# A minibinder against a bacterial deaminase, change by change

The starting design is a 68-residue helical minibinder with no reliably predicted position on its target, a bacterial deaminase. All structures and outcomes here are model predictions, and none comes from an experiment.

Target sequence: MRKLKLQMNITIDGFVGRKNGELDWMLTETDEKQIQYLKSITKNTDTILLGRNMAETAIPHWQEIAESGVENSETEFAKFFTETQKIIFSKTLKNSDAKNATIENGALNEAIRKLKTKSGSDMIVYGGARFVSSLLAENLIDELNLFVHPVSLGKGLSIFNAESKLKLTKSEFYNNGIVLHQYELK

Starting design: DRRRRILRRLRRLLYILKKMRLDDAVEEVEAAIKEVEDDDDDDEEEEIFKDAFELFPKNVPPLGLLNF

Each mutant is built on the running best and compared with it. Changes are always in the binder, and target residues are identified as such.

## The binder's C-terminal end

The first mutant carries D24E and N67Q, and is predicted to bind more tightly than the start. The binder now has a defined position. Q67, in helix 4, rests against target M8, N9 and L23 and hydrogen-bonds to the backbone of target N9 and V16. Glutamine's extra methylene may bring the amide within reach of that backbone. E24, in helix 2, makes no lasting contact, but its contribution cannot be separated out. Both changes are kept.

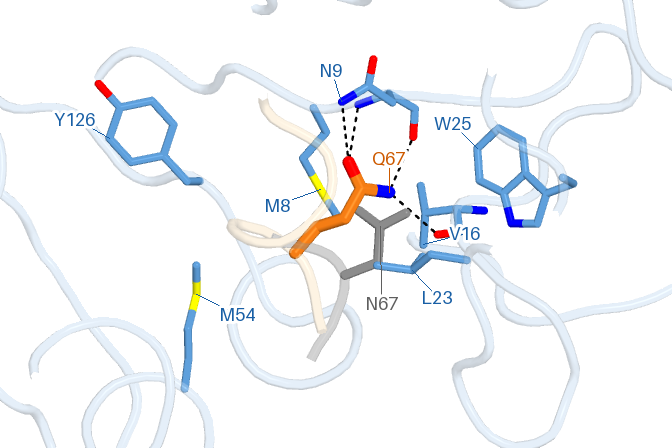
N67Q beside target M8, N9, V16 and L23, with the old side chain gray, the new one orange and target residues blue. Each close-up shows one of several predicted models, with close polar atoms joined by dashes; a bond that most other predictions lack is treated as absent in the text.

Combining P62F, L63D and F68M gives a mutant that comes out far behind in the prediction. In the running best, P62 touches target T30, L63 lies against target L38, and F68 meets target L23 and T57. The mutant can no longer be placed with confidence. A carboxylate beside the target's leucine is a plausible cause, though any of the changes could contribute. None is retained.

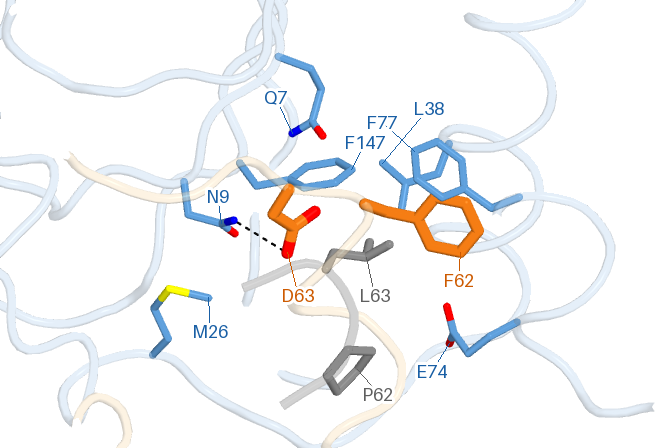
L63D and P62F with target N9, L38, E74, F77 and F147.

## Helices 3 and 4 along the target's helices

P57M, alone in helix 3, is predicted to bind much more tightly. The proline has no consistent partner, whereas methionine reaches target I65, and binder R12 gains contact with target T57. A flexible nonpolar chain suits an isoleucine surface, and removing proline may also let the helix form more regularly. M57 joins the running best.

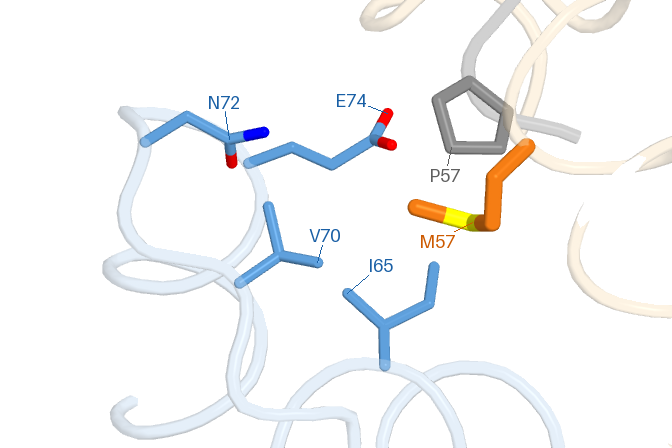
P57M near target I65, V70, N72 and E74.

With P62M, G64A and L65V in helix 4, the design is expected to be a stronger binder. M62 leaves target T30, keeps target E74 and reaches the rings of target W62 and F77. A64 settles against target M26, which glycine only grazes, and V65 finds target H61, where leucine has no stable contact. Binder L63 and L66 gain aromatic partners, while helix 1 loses contacts with target T57 and H61. The group seems to seat helix 4 more snugly, and all three changes go forward.

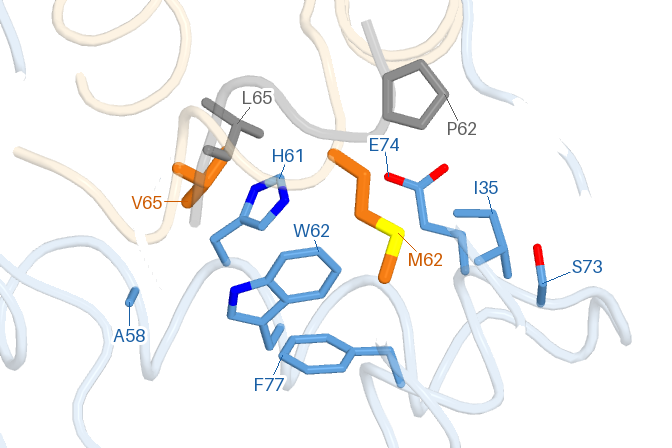
P62M and L65V among target H61, W62, E74 and F77.

The pair F53V and P61A is predicted to bind much more weakly. At position 53, valine keeps target I65 but trades target E64 for S68 and V70. In the loop, P61 rests on target T28, whereas alanine merely brushes target L27 and E74. Helix 1 contacts also rearrange. The cost may lie in the smaller side chain at 53, a looser loop, or both. The running best stands.

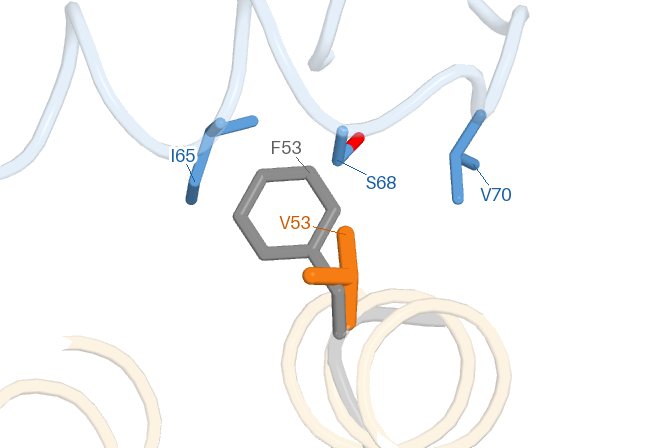
F53V with target I65, S68 and V70, the old binder overlaid on the new pose.

## Helix 1 and its neighbours

The single change R12H comes out behind in the prediction and is dropped. Arginine lies along target P60 and forms a salt bridge with target E64. Histidine replaces these with a hydrogen bond to the backbone of target E56. Shorter and mostly uncharged, it probably cannot serve the glutamate as arginine does.

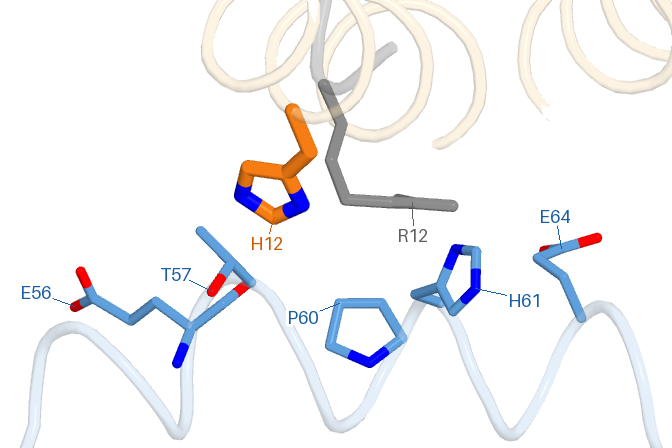
R12H beside target E56, P60 and E64.

K19M with F68M leaves predicted binding about the same. M19 gives up lysine's hydrogen bond to the backbone of target N20 and touches target G21, while its own backbone stays bonded to target L23. M68 keeps target L23 but loses target T57 and a backbone bond to target G128. Those lost contacts appear dispensable, unless the changes offset each other. Neither is adopted here.

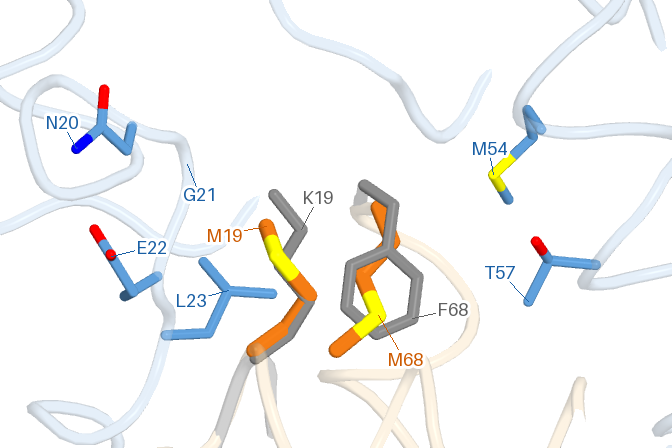
K19M and F68M with target N20, G21, L23 and T57.

A mutant bearing Y15W and F56V is predicted to bind more tightly. Tryptophan lies against target T57, which tyrosine hardly reaches. Meanwhile V56 largely withdraws from target H61, and binder F68 loses its backbone bond to target G128. The broader ring may outweigh these losses, or the smaller valine may relieve crowding. This becomes the running best.

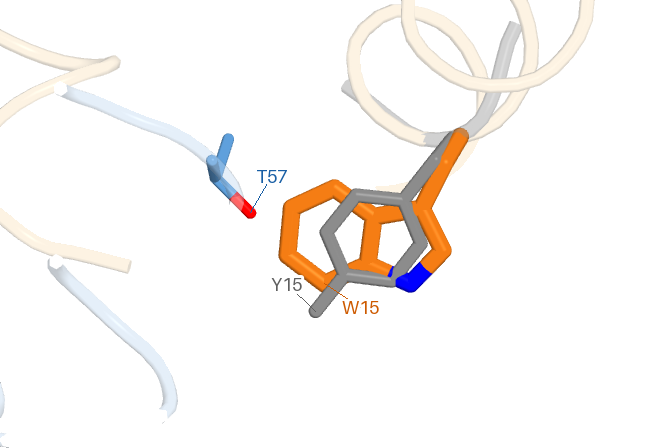
Y15W next to target T57.

## Helix 4 and the target's aromatic patch

Together, K19L, K58I and L66Q are expected to make a weaker binder. L66 sits among target W62, F77, F81 and Y126; glutamine loses target W62 and F81 and picks up target M54. A polar amide is probably a poor match for these rings. L19 also exchanges the bond to target N20 for contact with target E22, while position 58 has no regular partner either way. The changes are discarded.

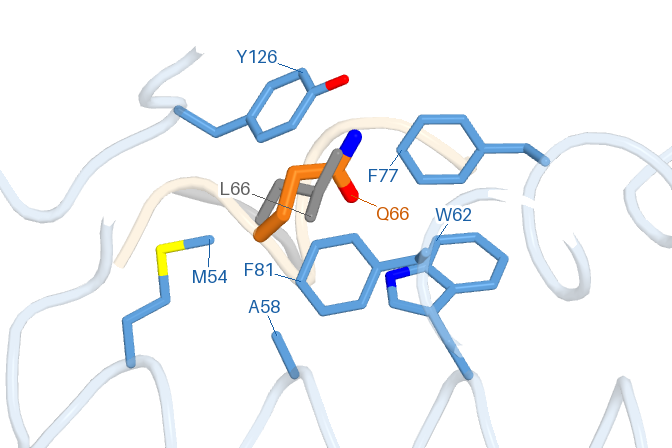
L66Q among target M54, W62, F77, F81 and Y126.

The combination R9Y, M57Q, A64V and L66M falls far behind in the prediction and is set aside. Y9 touches target H61 and E64 but forfeits arginine's salt bridge to the latter. Q57 leaves target I65 to hydrogen-bond with target N72 and E74. V64 adds contact with target L23, and M66 loses target F81. The new contacts apparently fail to repay the lost charge pairing and nonpolar fit, although no single change can be blamed.

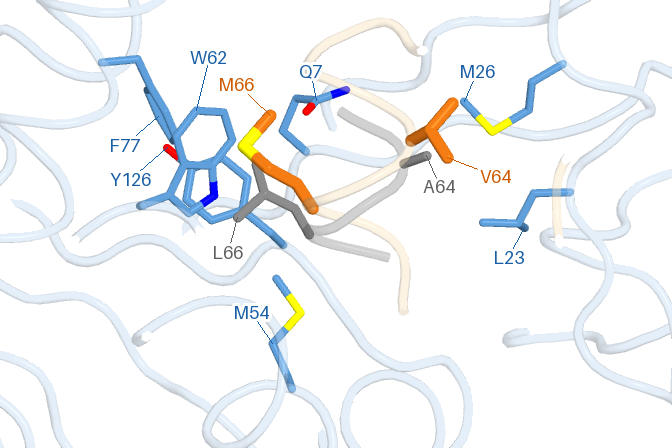
L66M and A64V with target L23, M26, W62, F77 and Y126.

Introducing F53N, V65D, Q67M and F68H gives a design predicted to bind much more weakly. It has no dependable placement, so only the old contacts offer clues. F53 covers target E64 and I65, V65 meets target H61, and F68 meets target L23; all become more polar. Methionine at 67, conversely, cannot reproduce glutamine's hydrogen bonds to target N9 and V16. The running best is unchanged.

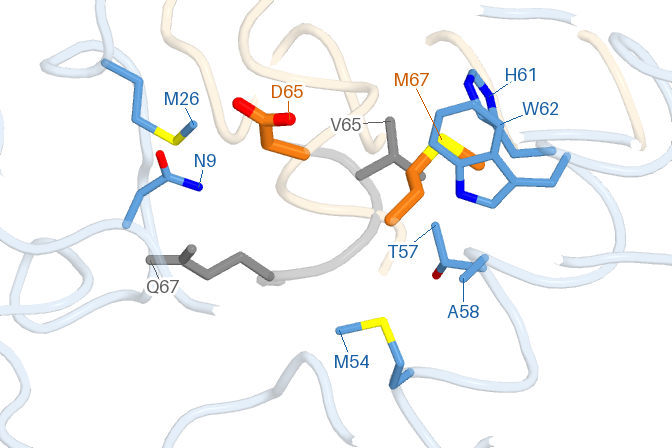
Q67M and V65D near target N9, H61 and W62, the mutant overlaid on the earlier design's pose.

The mutant with A25L, F53L, L63T and F68M comes out ahead in the prediction. T63 loses leucine's contact with target F147 but keeps target L38 and hydrogen-bonds to target N9 through both side chain and backbone. Threonine, with a methyl and a hydroxyl, seems suited to this mixed surface. L53 retains target E64 but not I65, M68 stays on target L23, and position 25 still has no persistent partner. Binder V65 also gains target W62. The changes share the credit, and all are carried forward.

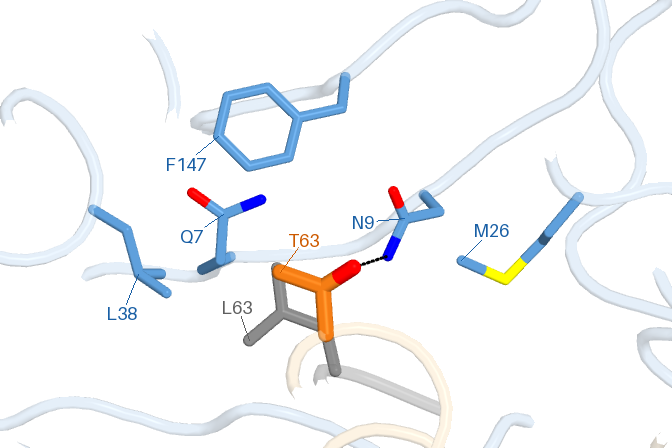
L63T beside target N9, L38 and F147.

## The target's acidic loop and the surface around its E64

R9I, K19S, R21H and A64D together are expected to yield a much weaker binder. I9 still touches target E64 and H21 still touches target D24, but neither keeps arginine's salt bridge. S19 makes new backbone bonds along the target loop, and D64 hydrogen-bonds to target N9 while placing a charge against nonpolar target M26. The binder shifts, and its R12 and W15 come off target T57. The added hydrogen bonds seem insufficient compensation, and the mutant is dropped.

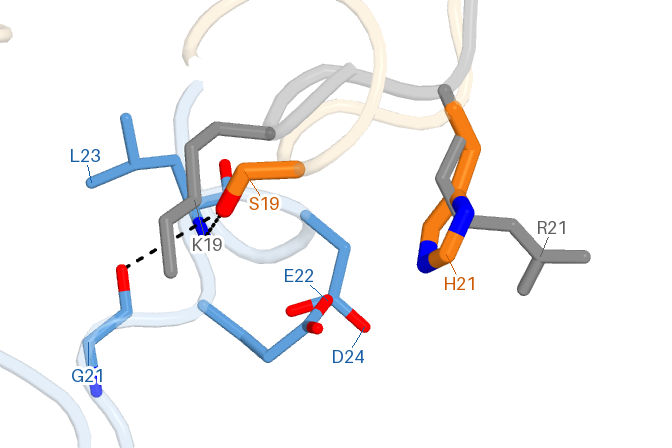
K19S and R21H with target G21, E22, L23 and D24, the old binder overlaid on the new pose.

With R12L, F49D and V65Y, the design is predicted to bind far more weakly. L12 keeps target T57 and P60 and adds target H61, but loses the salt bridge to target E64. D49 puts a negative charge near that same glutamate, in place of phenylalanine's contact. Y65 has the same partners as valine, target H61 and W62. Poorer electrostatics is a reasonable explanation, though tyrosine's bulk could matter too. Nothing is kept.

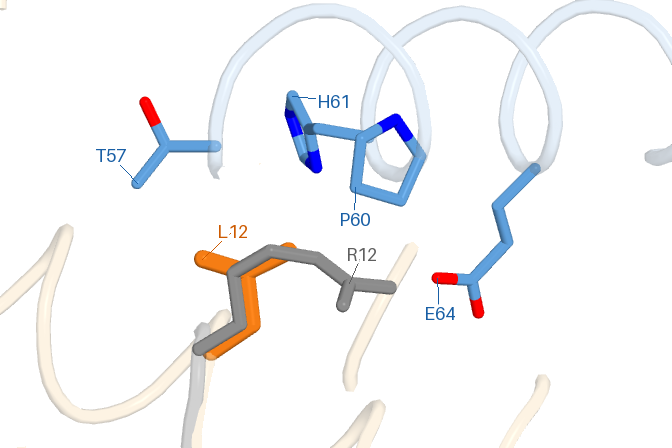
R12L beside target T57, P60, H61 and E64.

L7V plus K50M comes out roughly level in the prediction, so the running best stays. Neither residue at position 7 engages the target consistently. M50 reaches target S68, where lysine has no firm contact, and helix 3 gains further contacts as binder R12 loses target T57. An added contact need not improve a design.

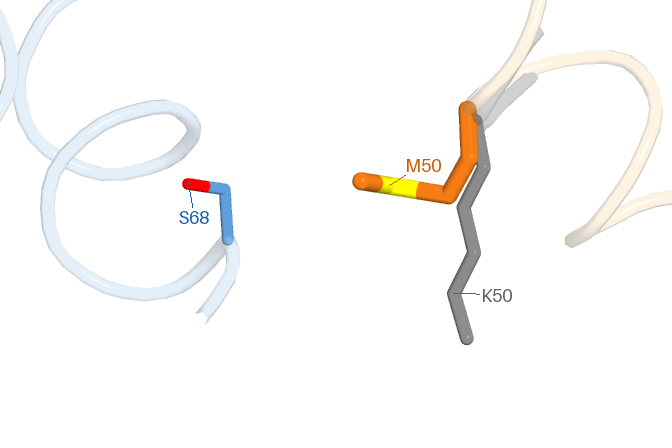
K50M next to target S68.

The R21D and L53I mutant is expected to be a weaker binder. Arginine, despite lying near positive target R18, touches target E22 and forms a salt bridge with target D24. Aspartate instead sets like charges side by side at target D24. That reversal probably outweighs the contact I53 gains with target I65. Both changes are left out.

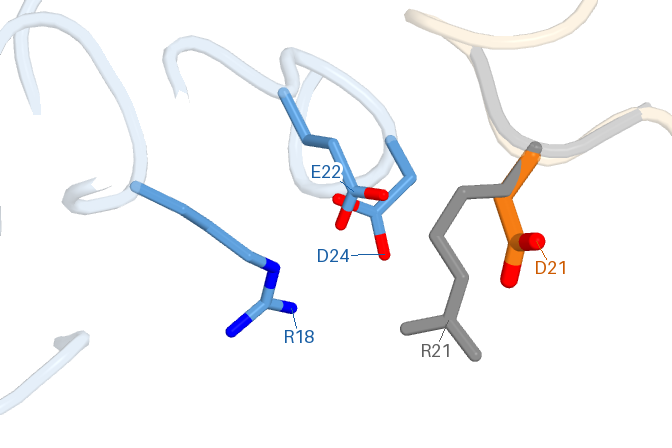
R21D with target R18, E22 and D24.

## The target strand around its N9

Pairing V56A with Q67E puts the design far behind in the prediction, and the running best is retained. A56 loses only a glancing contact with target H61. E67 still bonds to target N9 but loses target L23 and the bond to the backbone of target V16. Glutamate has nearly glutamine's shape, yet it is charged and lacks the amide hydrogen donor, which likely matters here. Binder T63 also loses its backbone bond to target N9, and binder R21 its salt bridge.

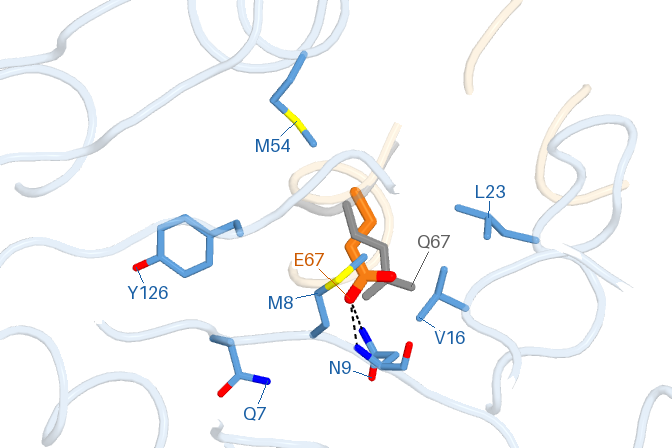
Q67E among target M8, N9, V16 and L23.

## The interface as a whole

The overall best is the mutant that adds A25L, F53L, L63T and F68M to the earlier D24E, N67Q, P57M, P62M, G64A, L65V, Y15W and F56V. It is predicted to bind far more tightly than the start, with a confidently modelled interface.

Final design: DRRRRILRRLRRLLWILKKMRLDELVEEVEAAIKEVEDDDDDDEEEEIFKDALELVMKNVPMTAVLQM

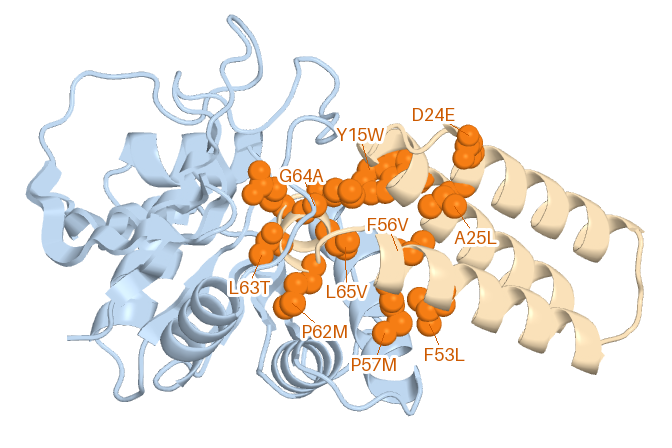
The whole final complex, with the target pale blue, the binder pale orange and side chains that differ from the start as orange spheres.

The predictions favor an interface centred on binder helix 4, with nonpolar M62, V65 and L66 against the aromatic patch around target W62, and a small A64 against target M26. Beside them, they favor neutral hydrogen-bonding side chains, T63 and Q67, facing target N9. Binder M57 on target I65 and binder R12 on target E64 have the clearest support, since each position is tested alone. The other preferences are inferred from grouped changes, including arginines at 9 and 21 for target E64 and D24, a broad ring at 15, and proline at 61.

The predictions disfavor designs that remove those salt bridges, put a polar side chain at 66, or introduce acidic residues at binder positions 21, 49, 63, 64, 65 or 67. They favor a nonpolar centre, uncharged hydrogen bonds to the target's strand, and positive charge facing its acidic edges.